Substitutions in a minibinder against a DUF192 domain-containing protein

A tryptophan on a beta strand is the landmark of this site, which lies on a DUF192 domain-containing protein from Actinomycetes. All structures and binding effects described here are model predictions, and experiments might show otherwise.

Target sequence: MRRTASVLAALVLLSGCGAPTSTVTIGEQTFTVEVARTPDAQRAGLSDRDDVPAGTGMLFPFDEPGPREVWMARTRVPLDIAWILDSQLVAVETLPPCELDVVTDCPTYASPGDVDTLLEVPAGALGKVEVGETVQVLTQ

Starting binder, 89 residues: GRLLDVVEFNGNRFSSLYLDDGRPFVIVRVEARPDEDLDEALDRAERRLDRFVEEYPEYANYLGVYRIPRYEDGEPVVYTFTVDRSALQ

Predicted structure:
């Protein structure tokens, strides 16, 4: 007896692919980053991570230049962030973690104007980069 | 960090996201006028958020934060107020 289990369960596994990654270079620094392309991935960011290893991070590409804002609630790791426009570094900030129980007390940080990309890496990693440096993103 | 949605509406910037329990968290910034006290500025912020929710009713049961920047002694200061609309039932 041939049981044709139409095992379309194979279609379910495609939704479980790992996060896409890219290589980002700023000055002499190179990072292997997760790329947050979906709204849900961008809203999660690096929250709830116990560690962000040196040389890693997260890249947030945006479809259009515009004002952006990040919230540090539930972010356990201090981060350096880079605001990017037209493949150029426009600002770098170091953001402390925020694990407050009242999450609305955690600060937000606005971009310095229109940006098209945000990069987050471990705090200290962008200590030697300068505003105006070229940011290169190499797709996987 | 966690990226907020930023919307310009009637000349005001609203930043929002959904909390883990599914409720919207909304931030509205309203600069206090020079002769306005904080209660007046808060009332204006509240009206602006109410109009925002009329346009975007998915935010009707929000947890809100009003941010009111002012200058005090020549320095910028931001007053923050949290409002839980679900608790006003």
């Amino acid at each position: 007896m041939r049981r044709t289990a139409s095992v379309l369960a194979a279609l379910v596994l495609l939704s479980g692919c790992g996060a896409p990654t890219s290589t980002v270079t700023i000055g002499e620094q190179t990072f292997t980053v997760e790329v947050a392309r979906t709204p849900d991935a961008q809203r999660a960011g690096l929250s709830d991570r116990d560690d962000v290893p040196a040389g890693t991070g997260m890249l947030f590409p945006f479809d259009e230049p515009g004002p952006r804002e990040v919230w540090m609630a539930r972010t356990r790791v201090p981060l350096d962030i880079a605001w990017i426009l037209d493949s150029q570094l426009v600002a770098v900030e170091t953001l402390p973690p925020c694990e407050l129980d009242v999450v609305t007390d955690c600060p937000t940080y606005a971009s310095p104007g229109d940006v098209d990309t945000l990069l987050e890496v471990p705090a200290g990693a962008l200590g030697k980069v300068e505003v105006g440096e070229t940011v290169q993103v190499l797709t996987q | 960090g966690r990226l907020l949605d930023v919307v310009e509406f009637n000349g005001n910037r609203f930043s929002s996201l959904y909390l883990d329990d599914g409720r919207p968290f909304v931030i509205v910034r309203v600069e206090a006028r020079p002769d306005e006290d904080l209660d007046e500025a808060l009332d204006r912020a509240e009206r602006r958020l109410d109009r925002f929710v009329e346009e975007y009713p998915e935010y009707a049961n929000y947890l809100g934060v009003y941010r009111i920047p002012r200058y005090e002694d020549g320095e910028p200061v931001v007053y923050t107020f949290t409002v839980d609309r679900s608790a006003l039932q």

The binder's first strand pairs with the target strand carrying E69 and W71, and its other strands reach toward target T104 and T108. Substituted positions always belong to the binder. Each mutant is made from the running best, initially the starting binder, and compared with it.

Mutant 1 combines G to N at position 1 with R to L at position 13. The backbone of G1 hydrogen-bonds to target E120, while R13 only grazes target P67. Predicted affinity decreases. N1 contacts target L46, V70, T75 and E120, and L13 rests against P67. The added contacts do not explain the decline, and neither substitution is kept.

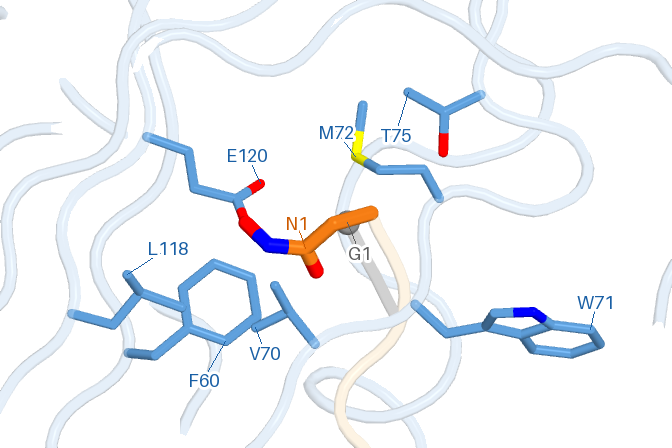
G to N at position 1 near target V70, T75 and E120, with the old side chain gray, the new one orange and target residues blue. Only one of the repeated predictions is pictured each time, with dashes for its possible hydrogen bonds; the description keeps to bonds found in a majority of the models.

Mutant 2 changes R to H at position 67, where the arginine hydrogen-bonds to target T108. Predicted affinity is essentially unchanged, and the running best stays. The histidine hardly reaches T108, suggesting that this bond contributes little.

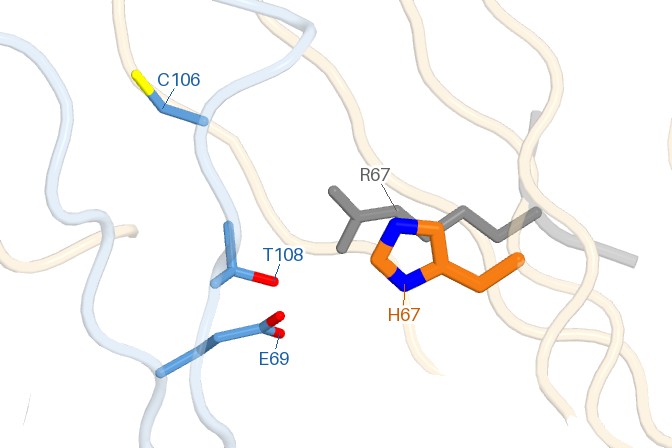
R to H at position 67, beside target C106 and T108.

Mutant 3 pairs V to I at position 7, in the first strand, with E to D at position 72, in a loop. Neither original residue has a lasting target contact. The pair is favored by the calculation and becomes the running best. The new residues also lack steady contacts, so any benefit is presumably indirect and cannot be assigned to either one.

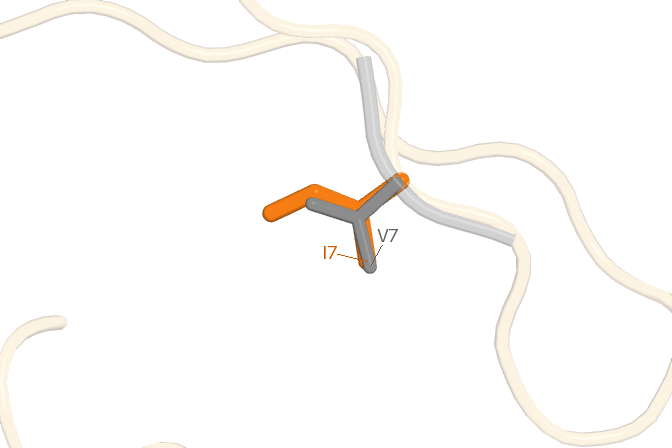
V to I at position 7, with no target residue close enough to draw.

Mutant 4 makes G to N at position 1 alone, replacing the glycine whose backbone bonds to target E120. It is predicted to bind much worse. The asparagine again touches target V70 and hydrogen-bonds to L46, T75 and E120. More contacts need not mean a better fit: a side chain here may crowd the pocket or bury polar atoms at a cost.

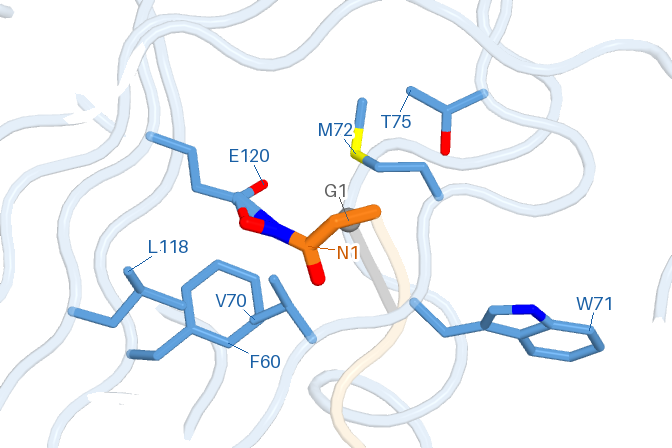
G to N at position 1, among target F60, V70, T75 and E120.

Mutant 5 carries R to S at position 2, L to R at position 3 and D to E at position 20. R2 lies against target S47 and W71, L3 against target Q42 and F62, and D20 forms a salt bridge with target R74. The calculation disfavors the combination. The backbone bonds of positions 2 and 3 survive, but S2 no longer packs against W71, R3 brings positive charge near target R43 and R68, and E20 loses the salt bridge. Any of these could contribute.

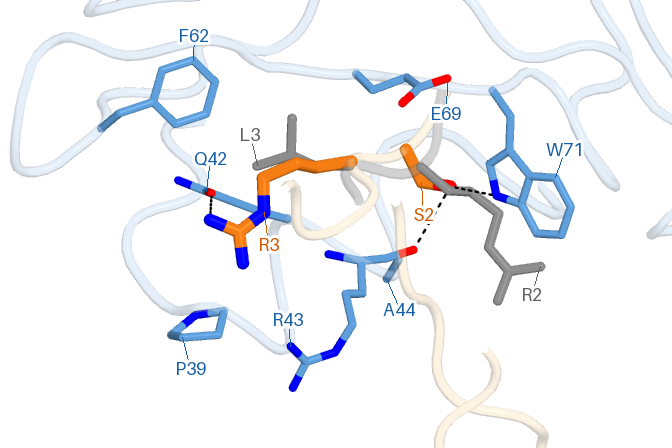
R to S at position 2 and L to R at position 3, near target Q42, R43, F62 and W71.

In mutant 6, D to E at position 5 accompanies D to F at position 20. The aspartates form salt bridges with target R43 and R74, respectively. Predicted affinity decreases sharply, and no reliable binding arrangement emerges. Phenylalanine cannot pair with the charge of R74, though the longer acid at position 5 may share responsibility.

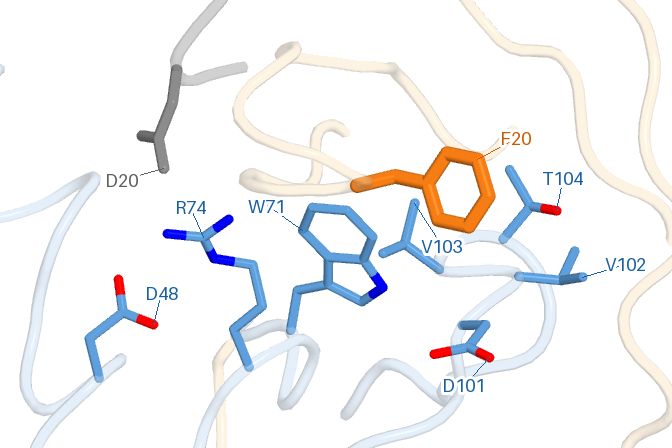
D to F at position 20, overlaid on the earlier design's pose near target W71 and R74.

Mutant 7 introduces R to E at position 2, L to S at position 4 and T to A at position 82. R2 and L4 bond to the target strand through their backbones and both lean on its W71, while T82 hydrogen-bonds to target T104. This mutant is strongly disfavored by the calculation, and its placement is uncertain. Shorter, polar side chains in the first strand plausibly leave W71 poorly covered, and alanine lacks the hydroxyl of T82.

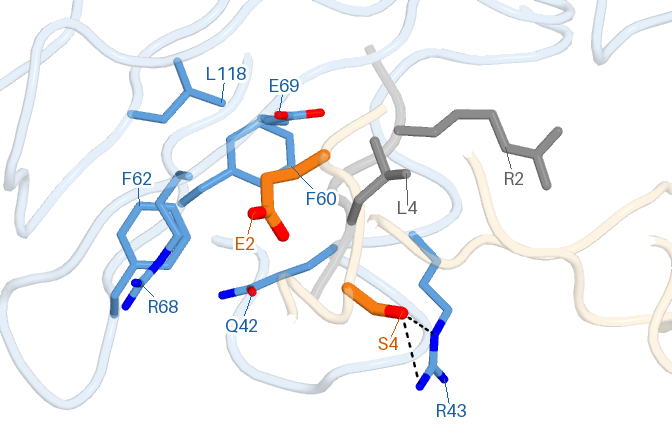
R to E at position 2 and L to S at position 4, with target Q42, R43, F62 and E69.

Mutant 8 changes R to M at position 29, in the third strand. The arginine makes a salt bridge with target E69 and a hydrogen bond with target T108. The mutant is predicted to bind worse. Methionine holds no steady contact, which suggests that this position needs the charged, hydrogen-bonding tip and that length alone is insufficient.

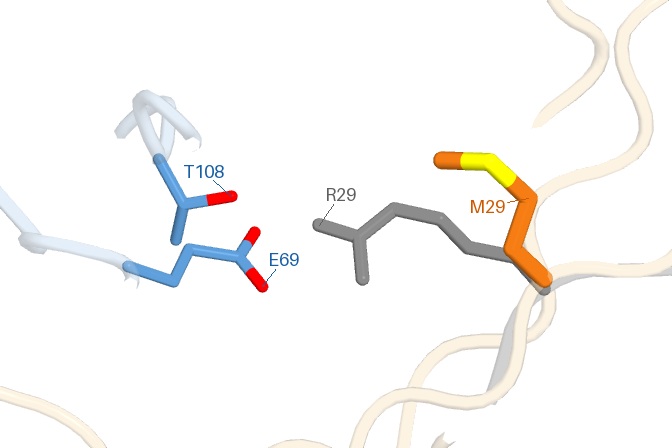
R to M at position 29, facing target E69 and T108.

Mutant 9 joins L to E at position 4 with I to V at position 27. L4 nestles against target E69, V70 and W71, and I27 touches target T108. A large decrease in predicted affinity follows, with no dependable model of the complex. An acid beside E69, in place of a nonpolar contact, is the likelier cause, although it is not tested separately.

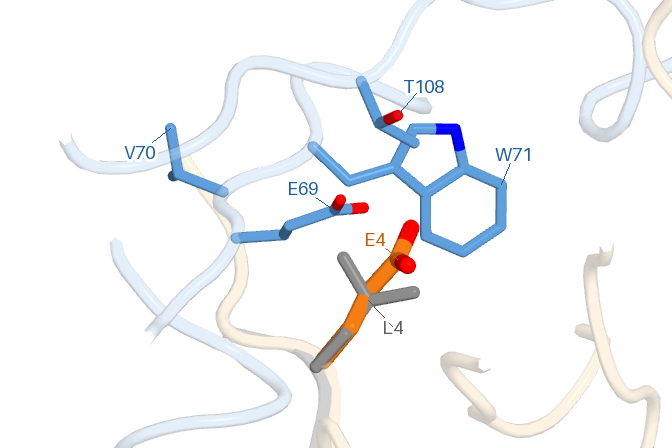
L to E at position 4, beside target E69, V70 and W71.

Mutant 10 makes V to I at position 6, where the valine sits against target P67 and R68. The calculation shows no clear preference, so valine stays. Isoleucine only brushes target P67 and E69, implying that close packing at this spot is not critical.

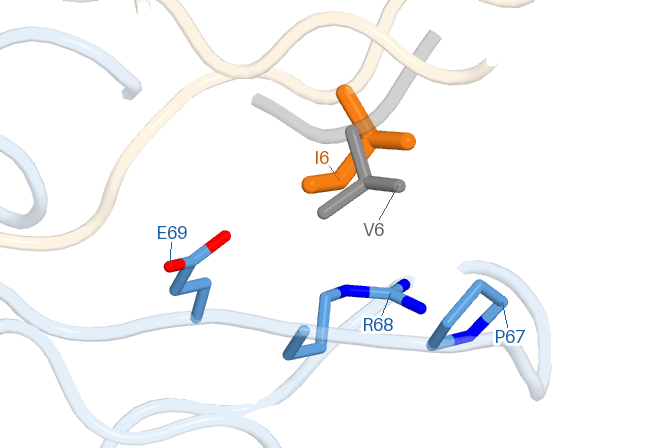
V to I at position 6, alongside target P67, R68 and E69.

Mutant 11 has L to K at position 17 and D to A at position 20. L17 touches target W71, and D20 pairs with target R74. Predicted affinity decreases. K17 still reaches W71 and adds a hydrogen bond to the backbone of target R43, but A20 makes no stable contact, and some packing on target P67, T104 and T108 disappears. Losing an acid while adding a base near the target's arginines may be costly.

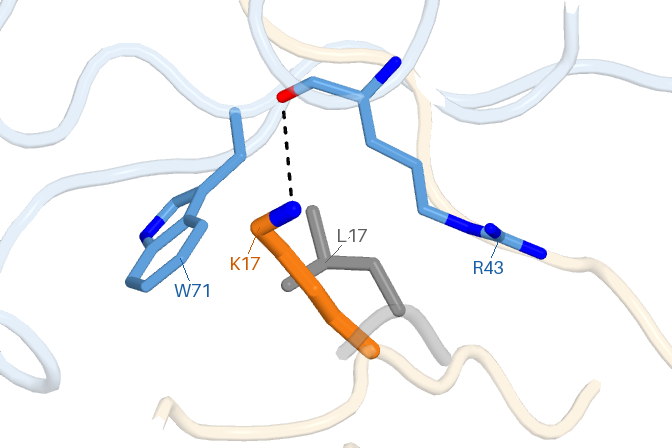
L to K at position 17, near target R43 and W71.

Mutant 12 combines G to Y at position 1 with L to E at position 63. G1 bonds to target E120, and L63 lies against target T104. The mutant is predicted to bind far worse and cannot be placed with confidence. A bulky ring would fit the idea of crowding at position 1, but the new charge at position 63 may also matter.

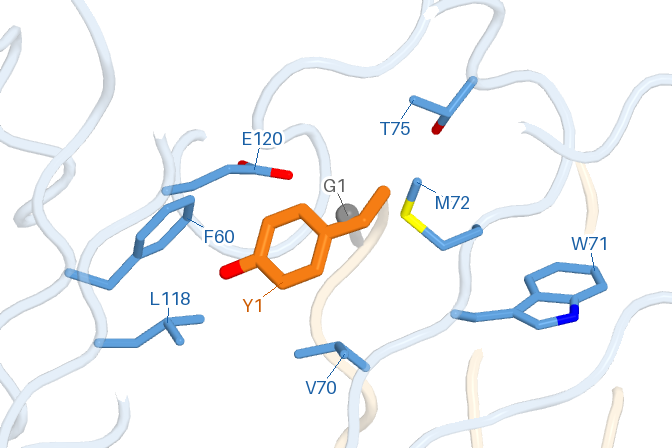
G to Y at position 1, among target F60, V70, M72 and E120.

Mutant 13 brings together L to R at position 3, F to Y at position 25 and R to G at position 29. The original residues contact target Q42 and F62, W71 and T104, and E69 and T108, respectively. The calculation strongly disfavors it and yields no trustworthy pose. Removing R29 was already unfavorable in mutant 8, and R3 may again meet repulsion from target arginines. The tyrosine's effect is unresolved.

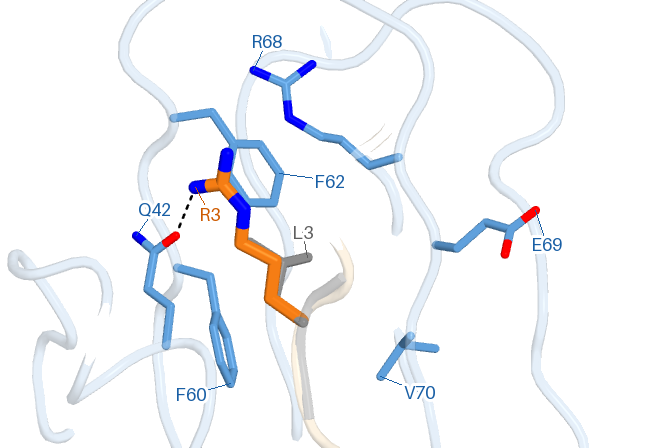
L to R at position 3, near target Q42, F62 and R68.

Mutant 14 carries R to Y at position 2, F to L at position 25 and R to Y at position 67. R2 hydrogen-bonds to the backbone of target R43, F25 touches target W71 and T104, and R67 bonds to target C106 and T108. Predicted affinity decreases greatly. Y2 packs broadly but loses the R43 bond, L25 retains only W71, and Y67 skims target P107 and T108. The new packing apparently fails to compensate for what is lost.

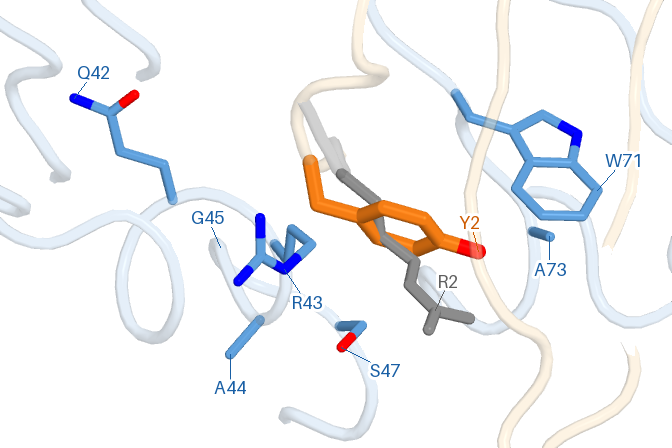
R to Y at position 2, with target R43, S47, W71 and A73.

Mutant 15 changes L to K at position 19, a second-strand residue resting on target W71. It is predicted to bind worse. The lysine makes no lasting contact, and binder I27 and L63 lose their target contacts too. A nonpolar neighbor probably suits the tryptophan ring better here.

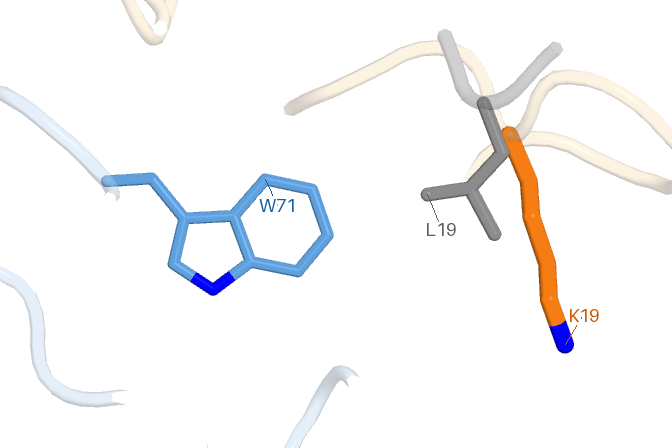
L to K at position 19, next to target W71.

Mutant 16 makes G to E at position 1, again replacing the glycine bonded to target E120. The calculation disfavors it heavily. The glutamate presses against target F60, V70 and M72, with its charge close to E120. Repulsion may add to the cost, but neutral asparagine also fares poorly, so limited room is the more general inference.

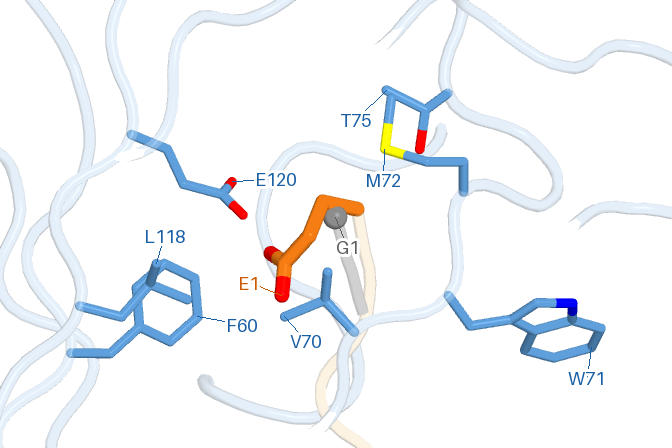
G to E at position 1, among target F60, V70, M72 and E120.

Mutant 17 changes G to V at position 64, a fourth-strand residue with no steady target contact. Predicted affinity increases greatly, and this becomes the running best. The valine stays clear of the target too. Elsewhere, binder D20 packs against target R74 and binder R67 bonds to the backbone of target T104, while binder I27 and L63 lose their contacts. Valine suits beta strands much better than glycine does, so it may stabilize the binder's sheet.

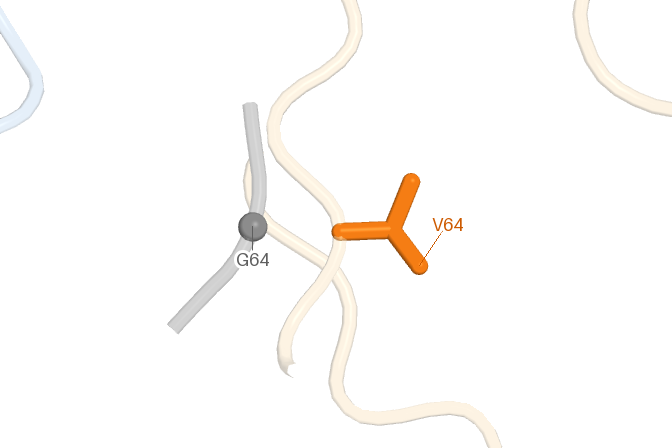
G to V at position 64, with no target residue near enough to show.

Mutant 18 introduces F to L at position 9, L to G at position 17 and R to K at position 67. F9 has no regular target contact, L17 touches target R43 and W71, and R67 bonds to the backbone of target T104 and C106. The mutant is predicted to bind better, and all three substitutions are carried forward. K67 preserves the backbone bonds, while L9 and G17 make no steady contact. Binder Y18 now meets target R43, binder R2 bonds to the backbone of target A73, and binder V6 touches target E69. The interface may settle more closely, but no single substitution can be credited.

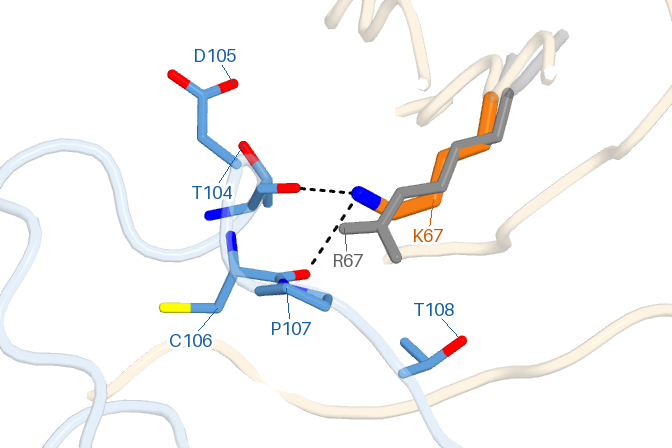
R to K at position 67, beside target T104, C106 and T108.

Mutant 19 combines E to A at position 8, R to V at position 13 and D to Q at position 20. E8 grazes target P67, while R13 and D20 form salt bridges with target E69 and R74, respectively. Predicted affinity decreases. A8 and V13 lack steady contacts, Q20 hydrogen-bonds to R74 without an opposing charge, and binder T82 loses its bond to target T104. The missing charge pairs are a plausible cause.

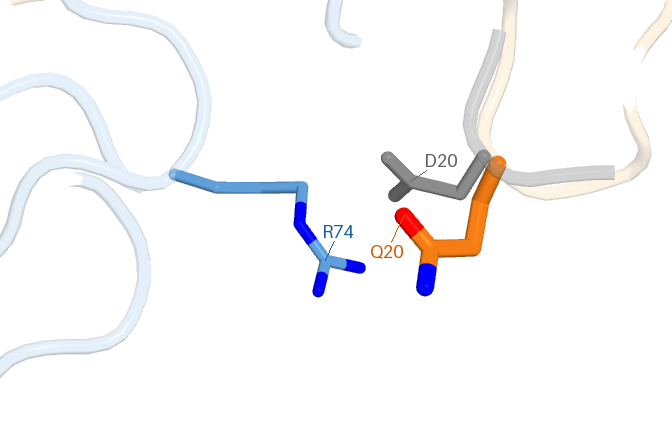
D to Q at position 20, facing target R74.

The best design overall is mutant 18, which is predicted to bind far better than the starting binder and has a confidently modelled interface. It carries V to I at position 7, F to L at position 9, L to G at position 17, G to V at position 64, R to K at position 67 and E to D at position 72.

Final sequence: GRLLDVIELNGNRFSSGYLDDGRPFVIVRVEARPDEDLDEALDRAERRLDRFVEEYPEYANYLVVYKIPRYDDGEPVVYTFTVDRSALQ

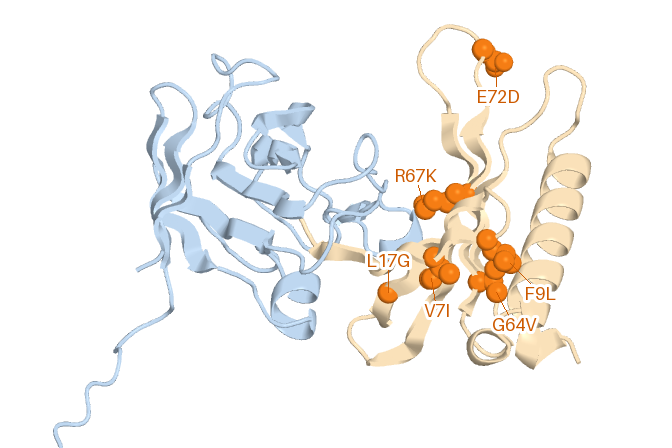
The final complex, with the target pale blue, the binder pale orange and side chains that differ from the start as orange spheres.

For this target, the predictions favor a binder whose first strand bonds backbone to backbone with target Q42, E69 and W71. Position 1 is best left as glycine near target E120. R2, L3 and L4 supply packing around target F62 and W71, helped by binder F25, although the evidence for these residues comes from combined substitutions. Position 19 prefers leucine to lysine, whereas position 17 can do without a side chain.

Around this core, the predictions favor complementary charges: arginine at position 29, and probably 13, for target E69, and probably aspartate at position 20 for target R74. Position 67 accepts arginine or lysine against the backbone of target T104 and C106. Away from the interface, valine at position 64 gives the largest class of predicted gain, likely by supporting the fold. The changes to avoid are a side chain at position 1, polar or charged replacements for the first-strand leucines, and loss of the charge pairs with target E69 and R74.